Q: The target is a flagellar biosynthesis/type III secretory pathway chaperone from Eubacteriales: MNPELKLVIFEEKKLLQDLLELLEKQYEAVVNKELMTLEKLTETIENAGKNLAAIEIKRRSLVKEEKFSEIIASSEDDHVKEVYEEIKSLLHNLELQKNTNDTIIKQNLFFTNKMINVIKPSKSAGTYNSYGKTR

The starting nanobody, numbered sequentially along its chain, is: QGQLVESGGGLVQPGGSLRLSCADAGSSFSYFAMGWYRQAPGKERELVARISSDGSTKYADFVKGRFTISRDNAKSTLYLQMNSLKPEDTAMYYCAKSLTLDDSTIILYWGQGTRVTVSA

Co-folded model of the target and the binder:
């Protein structure tokens, strides 16, 4: 196996784990209505996404037209195979956590906007509820 | 920031055409895989088409050559050309920005959707 591809796989695992931890913190911040924490997390999560996209592009350039799963299956390095299985598990957990976060954020924004619109509709600027009004 | 904004939906006759657009006001558009998903009332959201950062495409079986996904990285815009529209294509259409590994996809951001209605 290409040594550069091994490094990319290990880096991708680390970045996926970092993103999962950020999404878990986002969930807690939404539940606890910690608006300053949510603002900081939004920027940090976006940067984590950019880093993952960059590593994905690098992985594709090394794999080219082959299937990544087949390259891993043919590898003699058991540690690489183990890390690949961990990456698949992380992707599953990330999908679950992201879907959960999106649902709870939508629910919170709908409730908050409803309350603000009843009391002071013109003063909703600068809050997390700027995603506002769509269902 | 979730910065995906869809447009181009509307009411069209069966057999007609629409072109959906999705503008990405965020950063690093060219790095991400992008996709179109749809959701009819009472149904789950389903993949319509996906385009990887390298331009590789995947279409759902029900598309059957009627739709074409494309991207313009210079304009940070995703497109879906929809031809030969049928009443069963009536749905909300969502743009998505995603990460992929082999066959796995994680949706990082959803757009708010644009409505497509196909009726006589």
């Amino acid at each position: 196996m290409n040594p550069e591809l091994k490094l990319v796989i290990f880096e991708e695992k680390k970045l996926l784990q970092d993103l999962l931890e950020l999404l878990e913190k986002q969930y807690e911040a939404v539940v606890n209505k910690e608006l300053m924490t949510l603002e900081k997390l939004t920027e940090t999560i976006e940067n984590a996404g950019k880093n993952l996209a960059a590593i994905e592009i690098k992985r594709r350039s090394l794999v080219k037209e082959e299937k990544f799963s087949e390259i891993i299956a043919s590898s003699e390095d058991d540690h690489v195979k183990e890390v690949y299985e961990e990456i698949k598990s992380l992707l599953h957990n990330l999908e679950l956590q992201k879907n959960t976060n999106d649902t709870i954020i939508k629910q919170n924004l709908f409730f908050t906007n409803k309350m603000i619109n009843v009391i002071k509709p013109s003063k909703s600027a600068g809050t997390y509820n700027s995603y506002g009004k769509t269902r | 920031q979730g910065q995906l904004v869809e447009s181009g939906g509307g009411l069209v006759q069966p057999g007609g055409s629409l072109r959906l657009s999705c503008a990405d006001a965020g950063s690093s558009f060219s790095y991400f895989a992008m996709g179109w998903y749809r959701q009819a009332p009472g149904k789950e959201r389903e993949l319509v088409a996906r385009i990887s950062s390298d331009g590789s495409t995947k279409y759902a079986d029900f598309v059957k050559g009627r739709f074409t996904i494309s991207r313009d990285n210079a304009k940070s815009t995703l497109y879906l050309q929809m031809n030969s529209l049928k009443p069963e294509d009536t749905a909300m259409y969502y743009c998505a920005k995603s990460l992929t590994l082999d066959d796995s996809t994680i949706i990082l951001y959803w757009g708010q959707g644009t409505r497509v209605t196909v009726s006589a």

A: All structures and binding effects here are predictions rather than measurements, and they may be mistaken.

Q: In the binder's CDR3 loop, Ser104 only grazes target Leu91. What does Ser104 to Leu do?

A: Predicted binding is much stronger, and this variant becomes the running best. Leucine rests against target Leu91, probably burying hydrophobic surface that the small, polar serine leaves exposed.

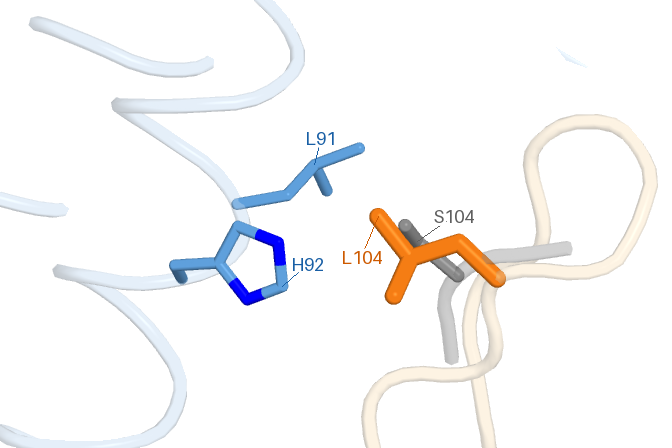
Ser104 to Leu, with the old side chain gray, the new one orange, and target Leu91 and His92 blue. These views use one predicted model apiece and draw its polar contacts as dashes; the text follows the consensus of the predictions, so the two can differ.

Q: Nearby, binder Ile106 lies against target Leu91 and Glu95. How does Ile106 to Asn fare?

A: It scores far below the running best. No reliable bound arrangement emerges, so its contacts are unknown. A short polar amide may be unable to cover the target's Leu91 patch.

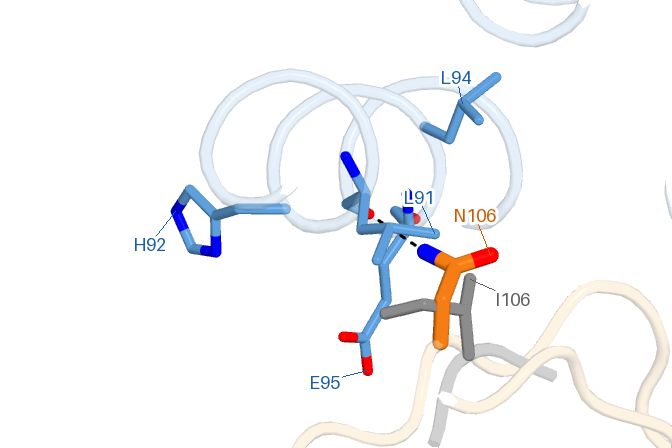
Ile106 to Asn, with target Leu91, His92, Leu94 and Glu95.

Q: What about Asp54 to Tyr with Thr100 to His? Binder Asp54, in CDR2, just reaches target Arg60, while Thr100, in CDR3, hydrogen-bonds through its backbone to target Glu56 and Arg59.

A: The predicted effect is negative. Tyrosine leans on target Arg60 and hydrogen-bonds to it, and histidine keeps the backbone bonds. These contacts don't explain the decline, and neither mutation can be blamed alone.

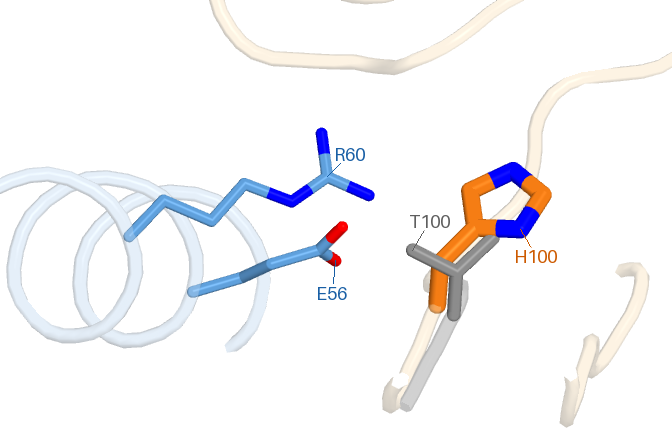
Thr100 to His beside target Glu56 and Arg60.

Q: Binder Phe32, in CDR1, sits on a target helix at Gly49, Lys50 and Ala53. What happens with Phe32 to Tyr?

A: This variant is predicted to bind more weakly. The binder shifts, tyrosine finds no stable contact, and binder Ser27 loses its backbone bond to target Glu46. The added hydroxyl may fit poorly where the ring lies close to the helix.

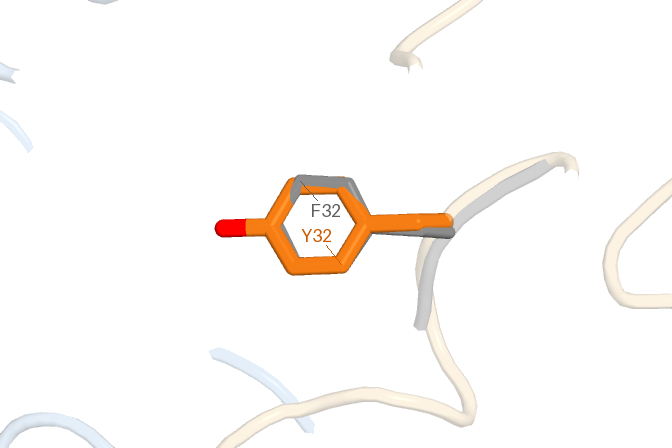
Phe32 to Tyr, with the old binder laid onto the new pose.

Q: And Ser52 to Ala? This CDR2 serine has only marginal contact with target Arg60.

A: It scores below the running best. Alanine's contact is just as marginal, leaving the cause unclear, though the serine hydroxyl may be useful near that arginine.

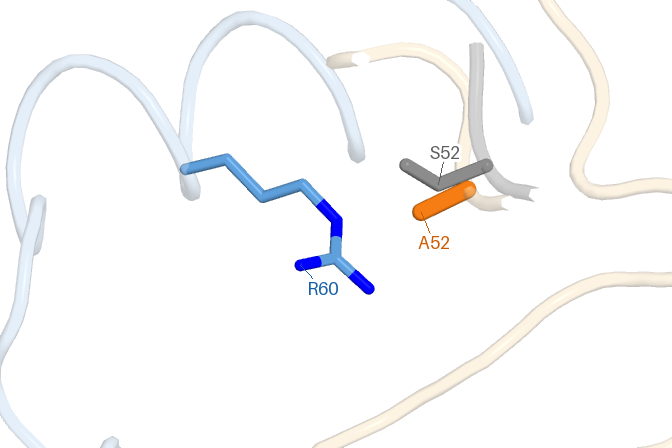
Ser52 to Ala beside target Arg60.

Q: Does Phe32 to Met help or hurt, replacing the ring over target Gly49, Lys50 and Ala53?

A: Predicted binding is weaker. Methionine only brushes target Ala53, and binder Ser28 and Tyr31 lose contacts too. A flexible chain probably covers this flat stretch less well than phenylalanine.

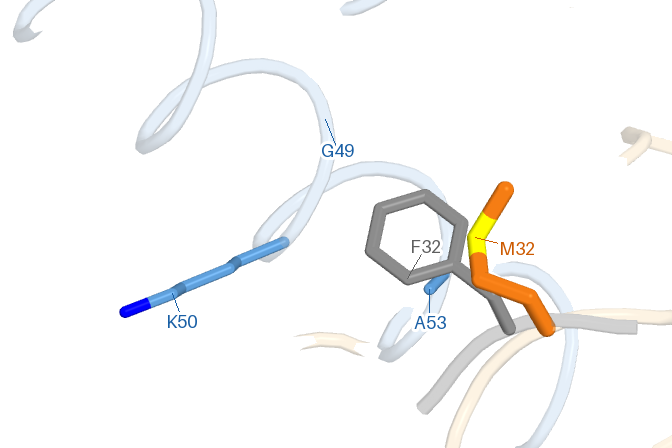
Phe32 to Met, with target Gly49, Lys50 and Ala53.

Q: What comes of Tyr31 to Asn with Ile107 to Val? Binder Tyr31, in CDR1, meets target Lys50, Ala54 and Ile57, while Ile107, in CDR3, skims target Lys98.

A: The predicted effect is positive, and both mutations join the running best. Asparagine settles against target Ala53 and Ile57, while valine still only skims Lys98. The smaller residue at 31 may fit the helix better, but neither mutation is tried separately.

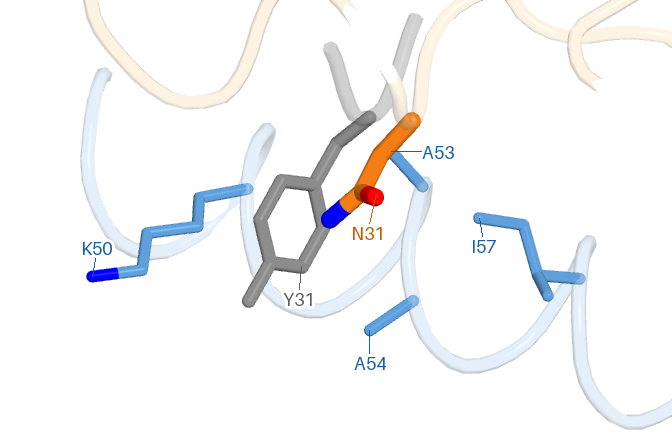
Tyr31 to Asn, with target Lys50, Ala53, Ala54 and Ile57.

Q: Binder Phe32 now covers target Gly49 and Ala53. What about Phe32 to Pro?

A: The variant scores below the running best. Proline hardly reaches target Ala53, and the binder moves, picking up CDR3 contacts with target Leu91 and Tyr84. These apparently cannot make up for losing the aromatic ring.

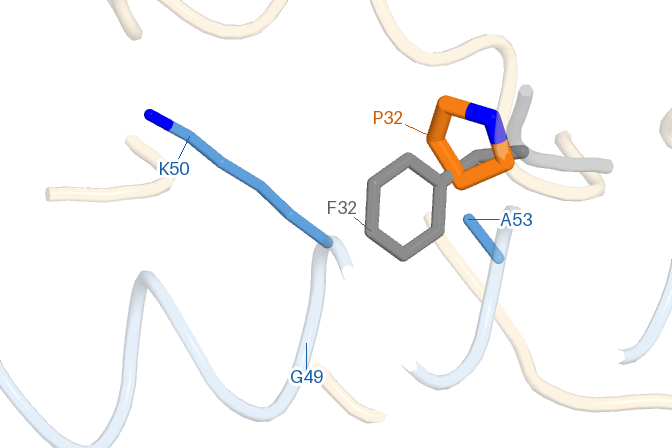
Phe32 to Pro near target Gly49, Lys50 and Ala53.

Q: In CDR2, Ser52 lightly contacts target Arg60 and Ser53 rests on target Ile57. How do Ser52 to Glu and Ser53 to Trp do together?

A: They make predicted binding weaker. Glutamate forms a salt bridge with target Arg60, and tryptophan covers Ile57 and Arg60. However, binder Phe32 leaves target Gly49, and binder Thr100 loses a hydrogen bond to target Glu56. The combined bulk may disturb the neighboring loops.

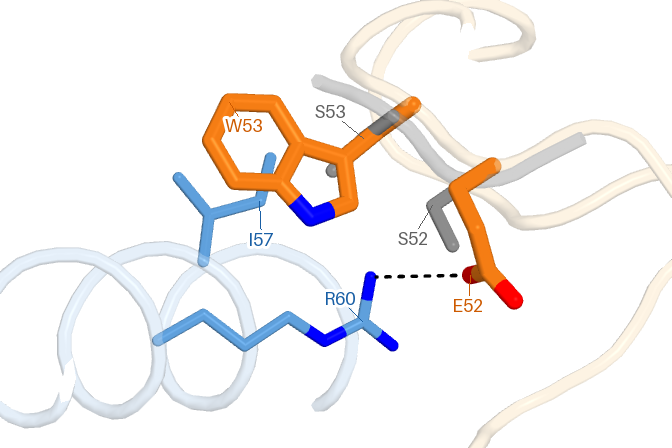
Ser52 to Glu and Ser53 to Trp, with target Ile57 and Arg60.

Q: Besides its backbone bonds, binder Thr100 now makes side-chain hydrogen bonds to target Glu56 and Arg60. What does Thr100 to Lys do?

A: Its predicted effect is negative. The backbone bonds survive and binder Ser53 gains a bond to target Arg60, but threonine's side-chain bonds disappear. A long, charged chain seems a poor substitute for a hydroxyl held near the backbone.

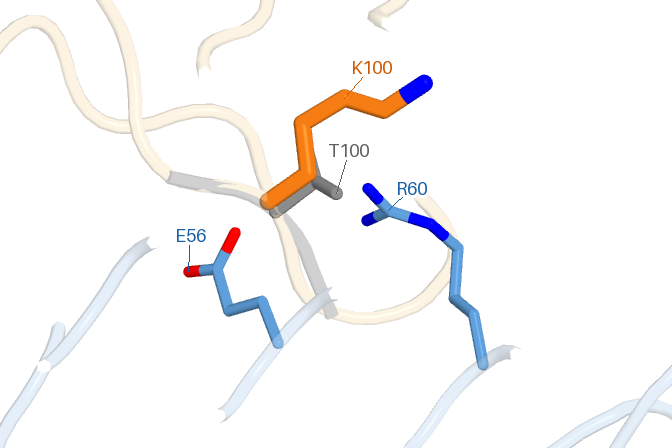
Thr100 to Lys, with target Glu56 and Arg60.

Q: And Ser53 to Arg, where the serine lies against target Ile57?

A: That variant is predicted to bind more weakly. Arginine keeps the contact and forms a salt bridge with target Glu56, but also approaches target Arg60. The binder shifts, and its Phe32 loses target Gly49. Crowding and repulsion between like charges may outweigh the bridge.

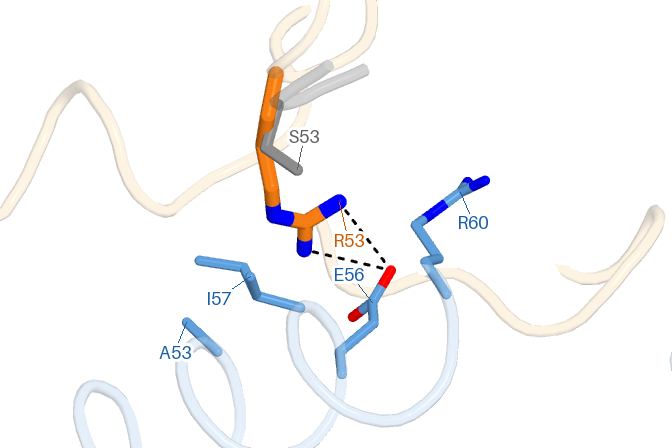
Ser53 to Arg, with target Ala53, Glu56, Ile57 and Arg60.

Q: Thr100 to Leu swaps the hydroxyl bonded to target Glu56 and Arg60 for a hydrophobic group. How does it compare?

A: It scores below the running best. Leucine retains only the backbone bonds, and new contacts from binder Ser52 and Leu99 apparently don't compensate. This charged part of the target seems to suit a compact hydroxyl side chain.

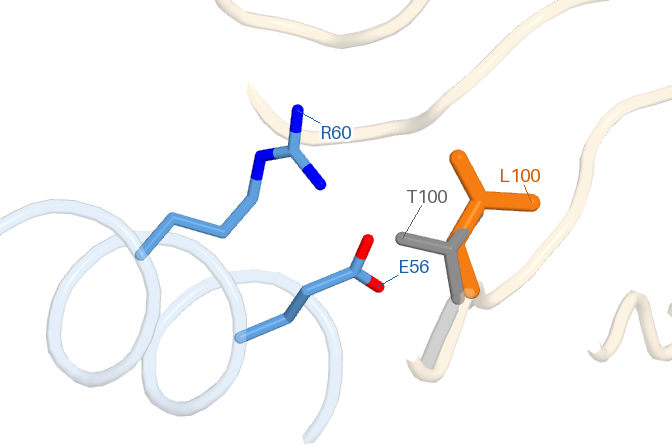
Thr100 to Leu near target Glu56 and Arg60.

Q: What about Thr100 to Pro, given that threonine bonds to the target through both backbone and side chain?

A: Predicted binding is far weaker. Proline keeps the backbone bond to target Arg59 but merely rests against Glu56. It lacks both the hydroxyl and a backbone NH, which probably explains the larger penalty.

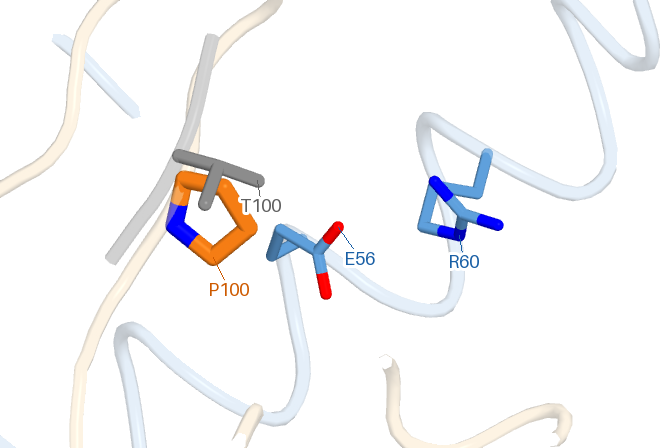
Thr100 to Pro beside target Glu56 and Arg60.

Q: Binder Leu108, in CDR3, makes a backbone hydrogen bond to target Lys98. What follows from Leu108 to Asp?

A: The predicted effect is strongly negative. Aspartate keeps that bond and adds packing and a salt bridge with the same lysine, so the contacts don't account for it. Leucine may support the loop's shape, or the new charge may be costly to remove from water.

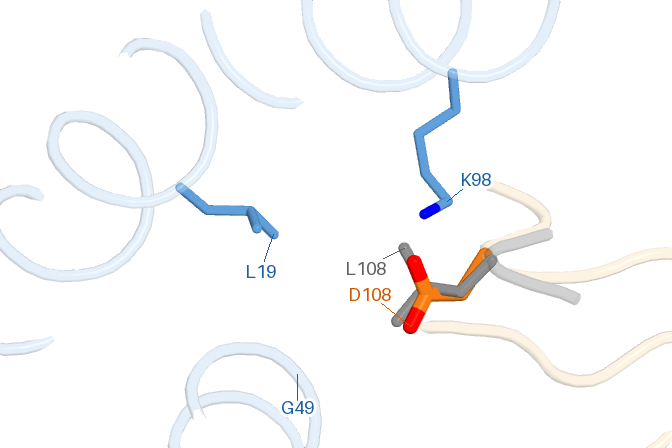
Leu108 to Asp, with target Leu19, Gly49 and Lys98.

Q: Binder Asp102, in CDR3, lies against target Lys67 and Phe68, hydrogen-bonding to the backbone of Phe68 and Ser69 and to the Ser69 side chain. How does Asp102 to Leu fare?

A: It is predicted to bind more weakly. Leucine finds target Phe68, Tyr84 and Ile87, but the binder shifts and its Thr100 loses bonds to target Glu56 and Arg59. Aspartate's hydrogen bonds probably hold the loop in place.

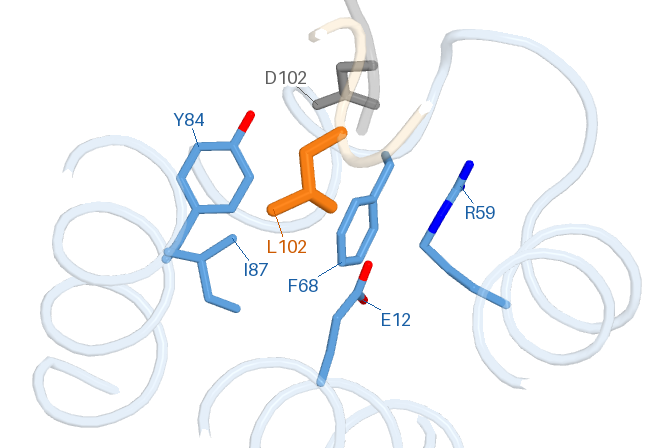
Asp102 to Leu near target Phe68, Tyr84 and Ile87, with the old binder laid onto the new pose.

Q: And Ile106 to Arg, at the contact with target Leu91 and Glu95?

A: Predicted binding is essentially unchanged, so the running best keeps isoleucine. Arginine holds both contacts and adds target His92, while binder Val107 gains a backbone bond to target Glu95. Its long hydrocarbon stem may supply packing that asparagine cannot.

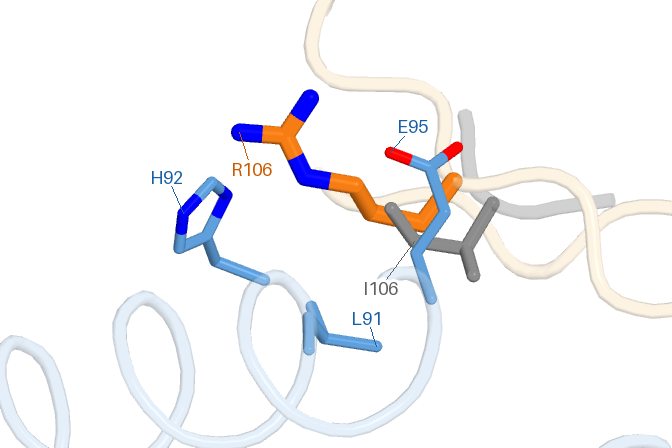
Ile106 to Arg, with target Leu91, His92 and Glu95.

Q: Binder Leu101, in CDR3, nestles among target Arg59, Phe68, Tyr84 and Leu91. What does Leu101 to Ile do?

A: The variant is predicted to bind more tightly and becomes the running best. Isoleucine trades target Tyr84 for Glu12 and keeps the rest. Binder Ser52 gains a hydrogen bond to target Arg60, and binder Leu99 and Ile106 reach target Ala53 and Leu94, respectively. Branching nearer the backbone may seat the loop better.

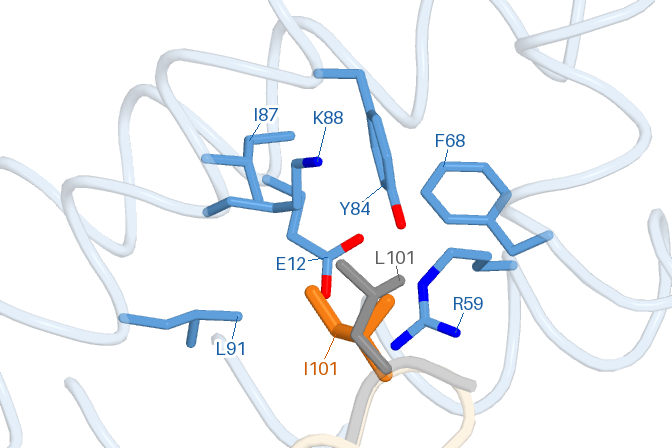
Leu101 to Ile, with target Glu12, Arg59, Phe68, Tyr84 and Leu91.

Q: With Ile101 beside it, binder Asp102 still holds target Lys67, Phe68 and Ser69. How does Asp102 to Leu do in this setting?

A: It scores below the running best. Leucine meets target Phe68, Tyr84 and Leu91 and makes a backbone bond to Glu65. But the binder moves, and its Ser52 and Asp54 release target Arg60, again suggesting that aspartate is an anchor.

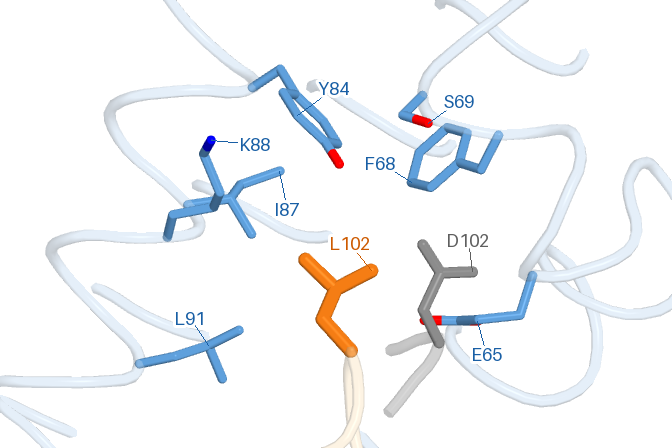
Asp102 to Leu, with target Glu65, Phe68, Ser69, Tyr84 and Leu91.

Q: Which variant is best overall?

A: The one combining Tyr31 to Asn, Leu101 to Ile, Ser104 to Leu and Ile107 to Val. It is predicted to bind much more tightly than the start, with a confidently modelled interface.

Its sequence is: QGQLVESGGGLVQPGGSLRLSCADAGSSFSNFAMGWYRQAPGKERELVARISSDGSTKYADFVKGRFTISRDNAKSTLYLQMNSLKPEDTAMYYCAKSLTIDDLTIVLYWGQGTRVTVSA

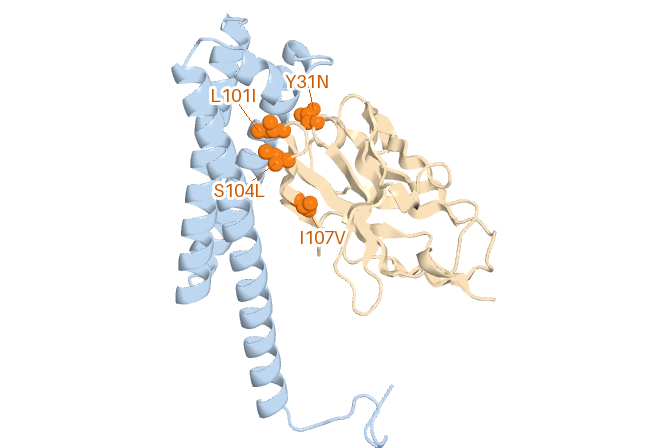
The whole final complex, with the target pale blue, the binder pale orange and side chains that differ from the start as orange spheres.

Q: What does this target want from a binder?

A: The predictions favor an interface carried mainly by CDR3. Binder Ile101, Leu104 and Ile106 gather hydrophobic surface around target Leu91, though arginine is tolerated at 106, and binder Leu99 covers target Leu52 and Ala53. Polar anchors lie between them: threonine at 100 for target Glu56 and Arg59, and aspartate at 102 for target Phe68 and Ser69. Elsewhere, they favor phenylalanine at 32 against target Gly49 and Ala53, and serines at 52 and 53 near target Arg60 and Ile57.

They most disfavor proline at binder position 100, asparagine at 106 and aspartate at 108. They also argue against adding bulk or salt bridges around target Arg60 at the expense of existing contacts.